# A nanobody against a Bacteroidota GNAT acetyltransferase

## The starting design

The starting design was a 112-residue nanobody (VHH) for which the model found no reliable way to sit on the target, an acetyltransferase (GNAT) family protein from Bacteroidota. Every structure and binding outcome described here was computed, and none was measured.

Target sequence: MTIREALPNDFIELHAIRVAVKENILPDPGMITAADYELYMTQKGKGWVYETEEGILGFSIVDLEDKSVWALFVKPGHEGKSIGKTLHKVMLAWYFDQTKDTIWLSTAPKSRAEQFYRMQGWKEVGVERNGDLKFELSEEDWKK

Starting binder sequence: EVQLVESGGGLVQAGGSLRLSCVASGITSLSDFMAWYRQPPGNERDWVATITRRSTFYADSVKGRFTVSRDNAKNTLYLQMNSLEPEDTATYYCWDFYKNIWGQGTLVTVSS

Residues are numbered sequentially along each chain, with no antibody numbering scheme. Mutations were always in the binder, and each variant was built on and compared with the baseline, the best design up to that point.

## CDR1 and CDR3

D32F replaced an acidic CDR1 residue with an aromatic one. Because the baseline had no settled pose, D32 had no contacts that could be trusted. With D32F, the predicted complex seemed more loosely bound. The pose remained uncertain, leaving no structural explanation.

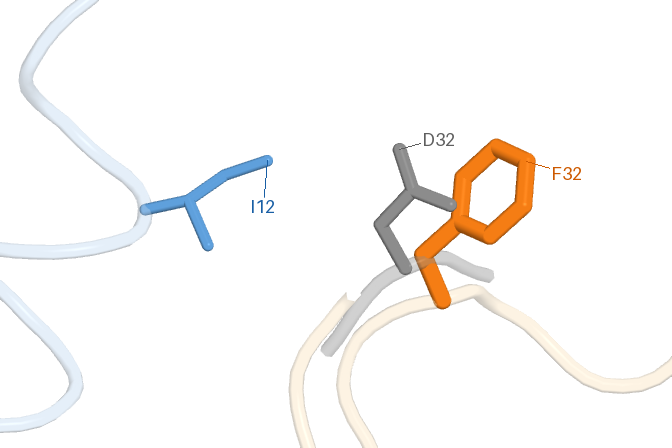
D32F near target I12, with the old side chain in gray, the new one in orange and target residues in blue. The close-ups each come from a single predicted structure, whose polar contacts are dashed; the discussion ignores those that don't recur across predictions.

D32M put a flexible hydrophobic side chain at the same unplaced position. Interaction with the target was predicted to be disfavoured, and again no dependable pose emerged. Neither hydrophobic replacement improved on aspartate, so the starting design was committed to keeping D32 only by comparison, with no contact to account for it.

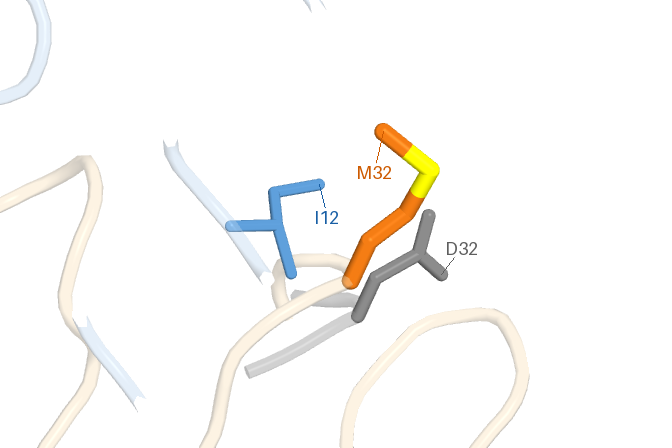
D32M shown with target I12.

F97S exchanged a CDR3 phenylalanine, whose contacts were likewise unknown, for a small polar residue. Predicted binding was worse than the baseline's. The variant could not be placed reliably either, though the result suggested that the ring offered something serine could not.

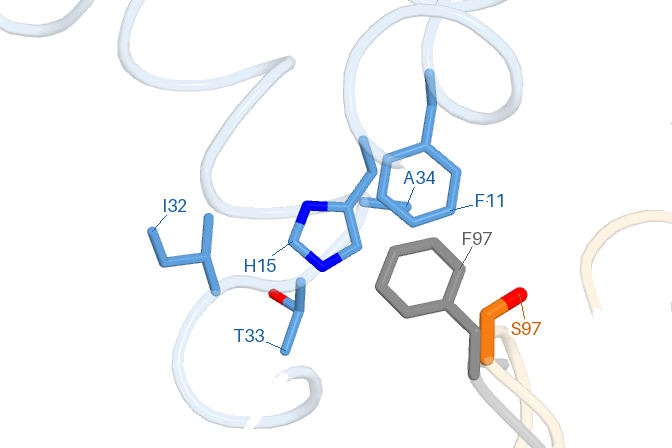
F97S with target F11, H15, I32, T33 and A34.

W95N swapped another CDR3 aromatic, also without established partners, for a short amide. Per the model, binding moved downward. With both poses uncertain, the loss of a large packing surface was only a possible cause, and the starting design remained the baseline.

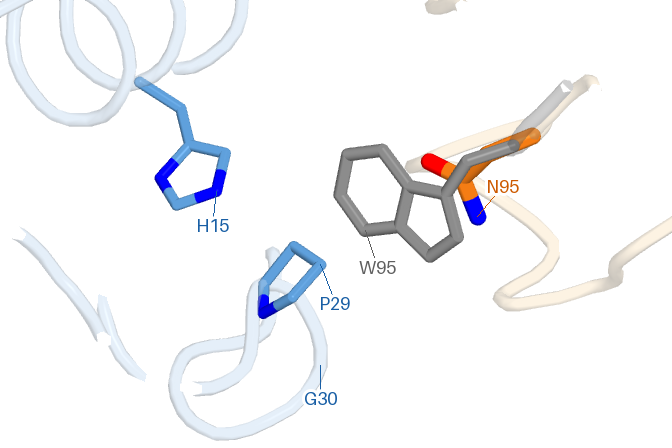
W95N with target H15, P29 and G30.

## CDR2 position 57

F57Y added a hydroxyl to a CDR2 phenylalanine that had no dependable contacts. The predicted affinity for the target rose, and the binder now took a defined pose. Y57 hydrogen-bonded to target E13 and packed against target A16 and K75. Tyrosine probably suited this spot because its ring could lie on alanine and the hydrocarbon part of lysine while its hydroxyl met the carboxylate. F57Y became the baseline.

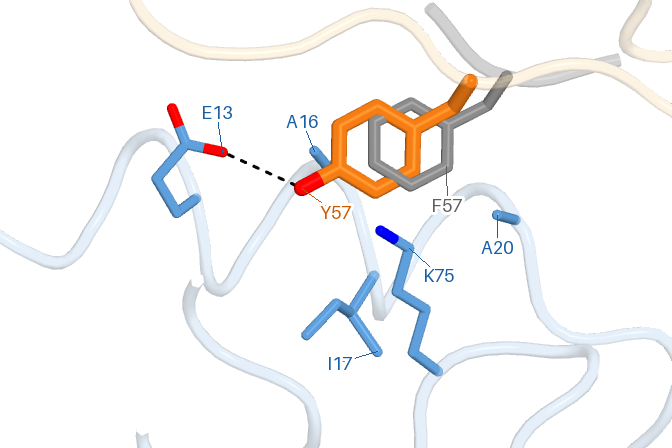
F57Y with target E13, A16, I17, A20 and K75.

## CDR3 and the target's loop

N100S shortened a CDR3 asparagine that only grazed target G30, in a loop. The variant was predicted to rank far below the baseline as a binder, and its pose was no longer reliable. So light a contact did not explain so large a drop; N100 may have helped shape CDR3.

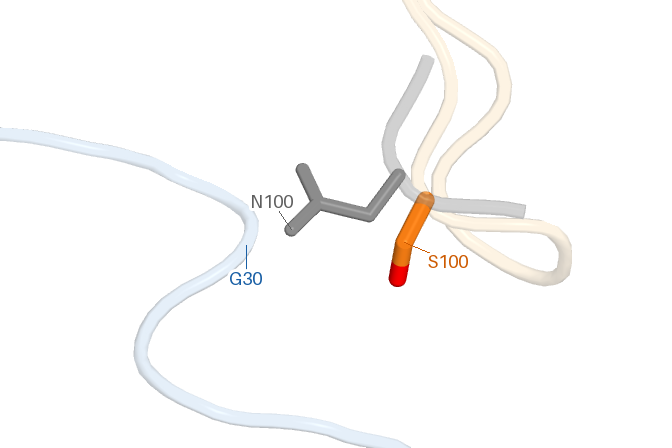
N100S beside target G30.

F97L replaced a ring that now packed against target F11, H15 and T33 with a branched aliphatic side chain. The modelled complex seemed much more loosely bound, and no settled pose remained. Together with F97S, this suggested that the position needed a broad aromatic face and that hydrophobicity alone was insufficient.

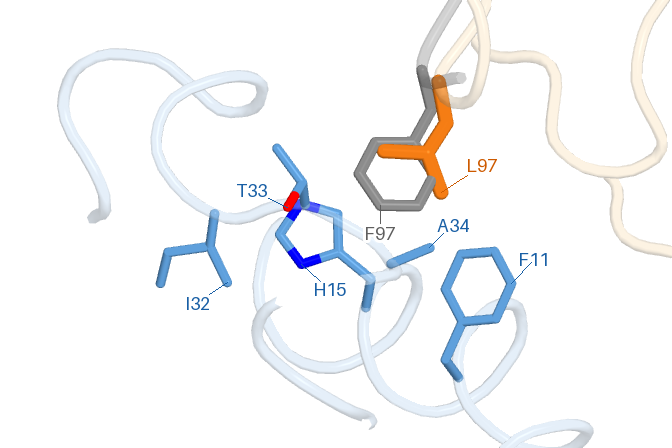
F97L with target F11, H15, I32, T33 and A34.

## CDR1 and CDR2 along the target's helix

T50L enlarged a CDR2 threonine that lightly brushed A16 and V19, on the target helix that also carries E13. Interaction was predicted to be strongly disfavoured, and the model could no longer place the binder. Although those neighbours were hydrophobic, there may have been too little room for leucine.

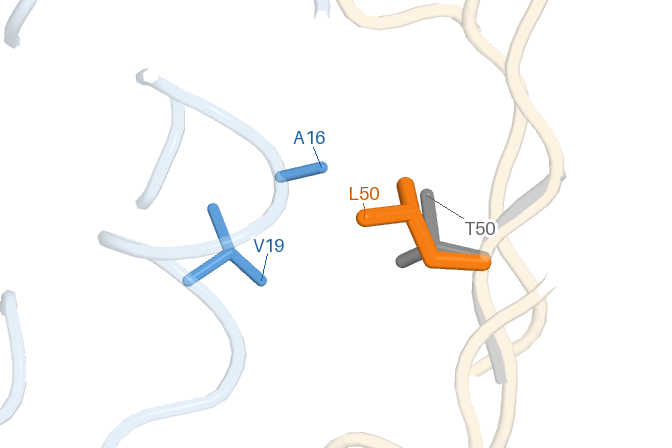
T50L, with the variant laid onto the earlier design's pose, near target A16 and V19.

Y57I substituted isoleucine for the tyrosine that hydrogen-bonded to target E13 and rested on target A16 and K75. Predicted binding was far worse than the baseline's, with no trustworthy pose. Isoleucine had neither ring nor hydroxyl. Since phenylalanine had also fared worse than tyrosine, the hydroxyl appeared to matter.

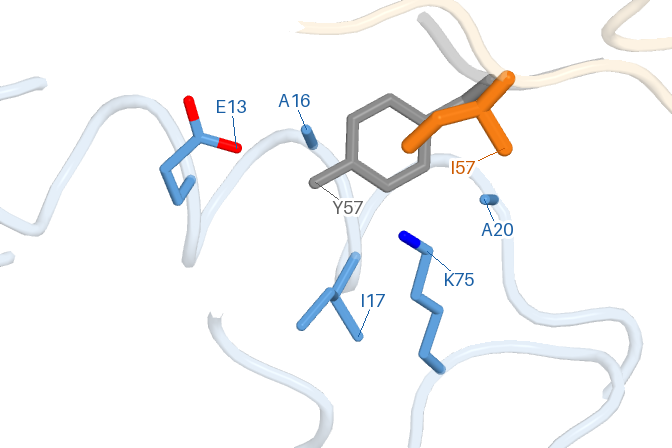
Y57I with target E13, A16, I17, A20 and K75.

F33Y added a hydroxyl to the CDR1 ring that packed against target I12, H15 and A16. Per the model, binding moved sharply downward, and the pose became uncertain. The same chemical change had helped at position 57, where a carboxylate could accept the hydroxyl. Here it may have been crowded or buried without a partner.

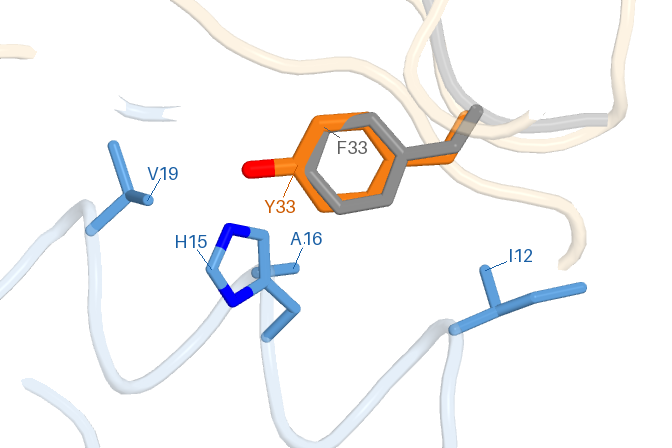
F33Y with target I12, H15, A16 and V19.

## CDR2 around target E13

S55I put a branched hydrophobic residue in place of a serine that made only glancing contact with target E13. The predicted affinity fell steeply, and the binder lost its defined placement. The contacts offered little explanation, though a bulkier side chain may have disturbed the CDR2 turn.

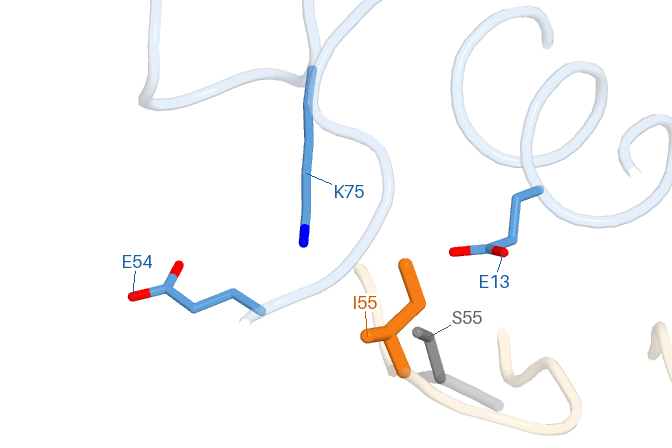
S55I with target E13, E54 and K75.

R53F replaced an arginine that just reached target I12. The variant was predicted to rank above the baseline as a binder. F53 packed against target I12 and E13, while binder T52 and Y57 both lost their hydrogen bonds to E13. Covering the isoleucine with a nonpolar ring apparently outweighed those losses. The baseline became R53F/F57Y.

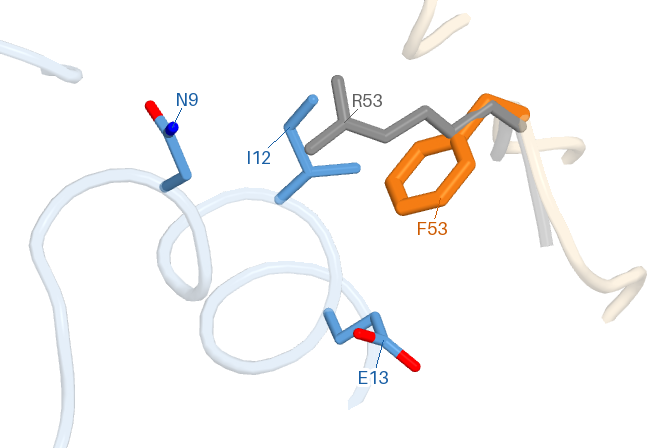
R53F with target N9, I12 and E13.

R54T shortened the neighbouring arginine, which packed against target E13 and formed a salt bridge with it. The predicted complex seemed much more loosely bound and had no reliable pose. Threonine lacked both the reach and the positive charge of arginine, and either could have mattered beside this glutamate.

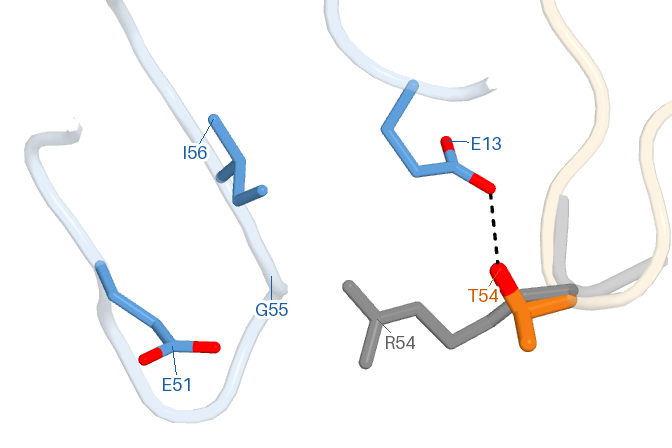
R54T with target E13, E51, G55 and I56.

## CDR3 positions 95 and 97

W95N was tried again on the R53F/F57Y baseline, where the tryptophan lay against target P29 and G30. Interaction was predicted to be strongly disfavoured, and the pose dissolved into uncertainty. Proline and glycine offer a surface that suits a flat ring, and asparagine was probably too small and polar to cover it. This agreed with the earlier W95N result.

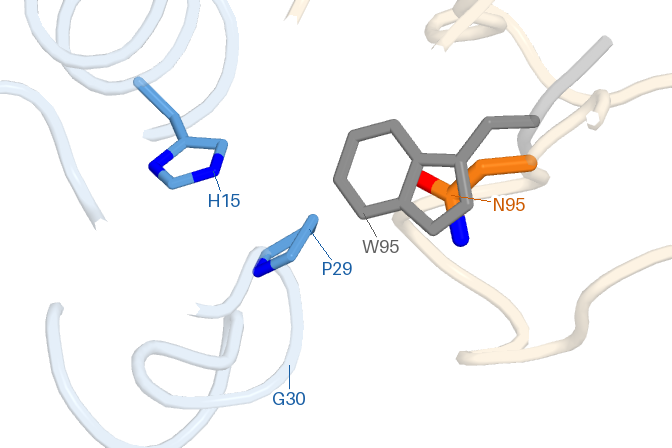
W95N in the R53F/F57Y background, with target H15, P29 and G30.

F97W enlarged the ring that, in this baseline, packed against target F11, H15, T33 and A34. Predicted binding was far better than the baseline's. W97 packed against target H15, T33, A34 and Y37, no longer touching F11, and hydrogen-bonded to target H15 and the backbone of target I32. Elsewhere, binder T52 and Y57 recovered their hydrogen bonds to target E13, T52 also packed against it, and binder R54 lost its salt bridge.

The indole probably helped by combining a wider aromatic surface with hydrogen-bonding ability, which fitted the poorer results for serine and leucine. The rearrangement around E13 may also have contributed. R53F/F57Y/F97W became the baseline.

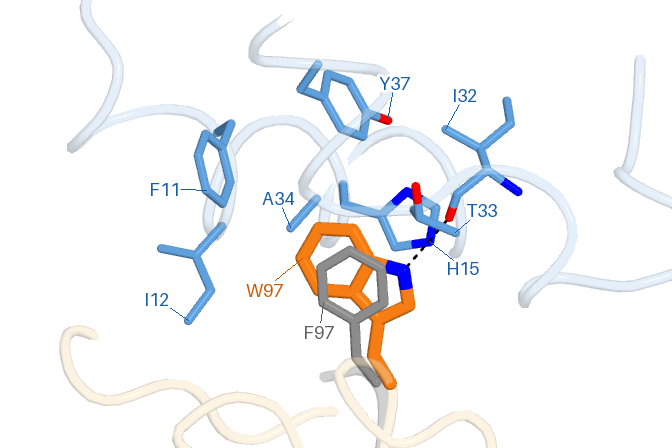
F97W with target F11, I12, H15, I32, T33, A34 and Y37.

## The helix-facing positions 33, 55 and 54

F33E introduced a negative charge in place of the ring lying on target I12, H15 and A16. Per the model, binding moved far downward. E33 kept only the contact with H15, and the binder shifted. Its framework residues Y37 and W47 moved onto target D28, with Y37 forming a hydrogen bond, and gave up their packing on target P29 and on target V19 and A20, respectively. As with F33Y, a polar group seemed ill suited to this largely nonpolar patch.

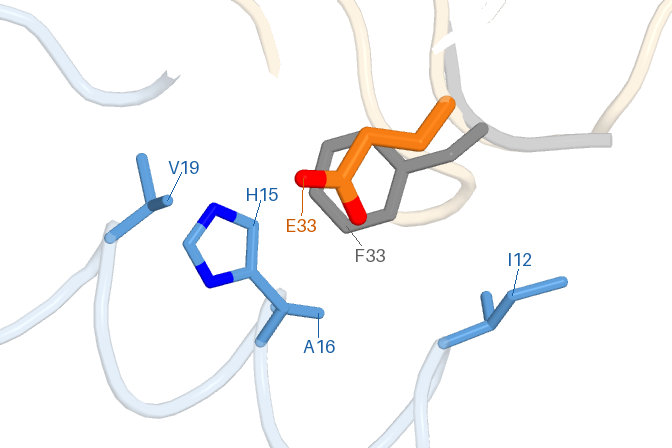
F33E with target I12, H15, A16 and V19.

S55K placed a long, positive side chain where serine had skimmed target E13. The predicted affinity fell. K55 made no consistent contact with the target, so no salt bridge resulted, and the pose shifted. Binder F33 traded target A16 for V19, binder Y37 left target P29 to pack against and hydrogen-bond to D28, and binder W47 lost V19. With isoleucine also faring worse, the turn seemed to prefer a small residue.

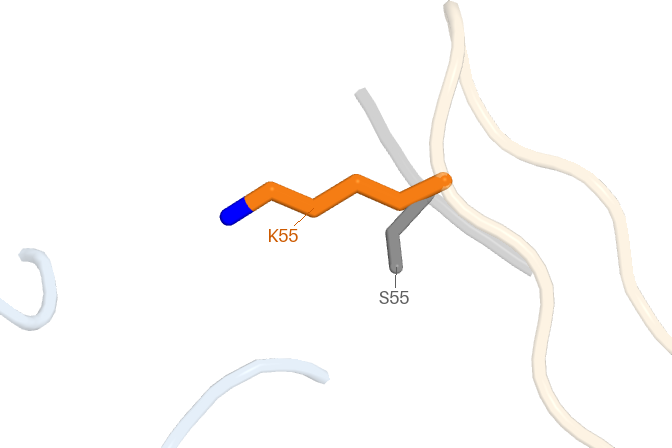
S55K, with the old binder laid onto the new pose and no target residue close enough to be drawn.

R54E reversed the charge of an arginine that still packed against target E13, although without a salt bridge. The variant was predicted to rank far below the baseline as a binder and could not be placed reliably. Repulsion from E13 was a likely contributor. Taken with R54T, the result suggested that a long, positive side chain suited this position.

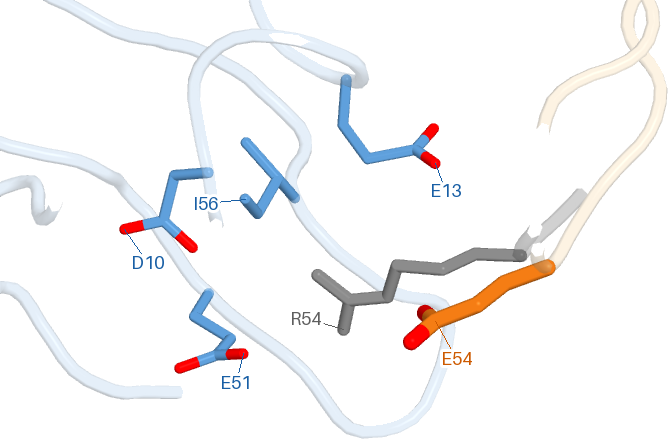
R54E, with the variant laid onto the earlier design's pose, near target D10, E13, E51 and I56.

## The resulting complex

The best design overall was R53F/F57Y/F97W. Its predicted binding was far better than that of the starting design, and its interface was modelled with confidence.

Final binder sequence: EVQLVESGGGLVQAGGSLRLSCVASGITSLSDFMAWYRQPPGNERDWVATITFRSTYYADSVKGRFTVSRDNAKNTLYLQMNSLEPEDTATYYCWDWYKNIWGQGTLVTVSS

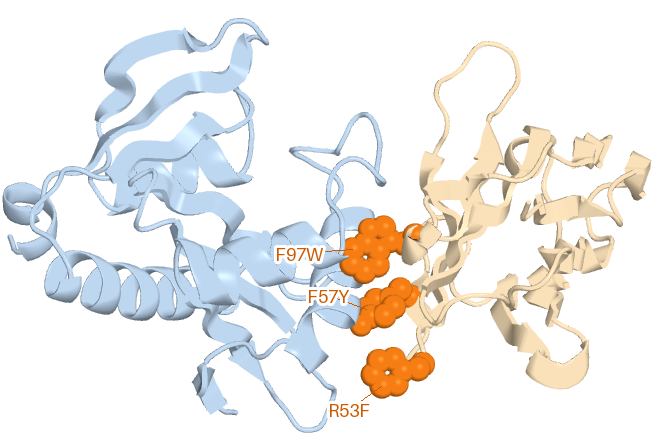
The whole final complex, with the target in pale blue, the binder in pale orange and the side chains that differ from the start as orange spheres.

## What this target wants from a binder

The predictions favoured aromatic side chains spread over the target's I12 to A20 helix and the nearby stretch from P29 to Y37. Binder position 97 did best as tryptophan, which combined packing with hydrogen bonds to target H15 and the I32 backbone. Position 95 favoured a large ring over target P29 and G30, while positions 33 and 53 favoured phenylalanine against target I12.

Target E13 was the polar focus, hydrogen-bonded by binder T52 and Y57 and flanked by binder R54. The predictions supported tyrosine at 57 and arginine at 54. Other binder residues completed the modelled interface but were never varied: Y98 lay on target I12 and A34, framework Y37 and W102 on target P29, and W47 on target V19 and A20, while D60 formed a salt bridge with target K22.

The predictions argued against smaller side chains at 95 and 97, polar groups at 33, a short or acidic residue at 54, and extra bulk at 50 and 55. They also favoured leaving D32 and N100 alone, a reminder that a residue with little evident contact was not necessarily free to change.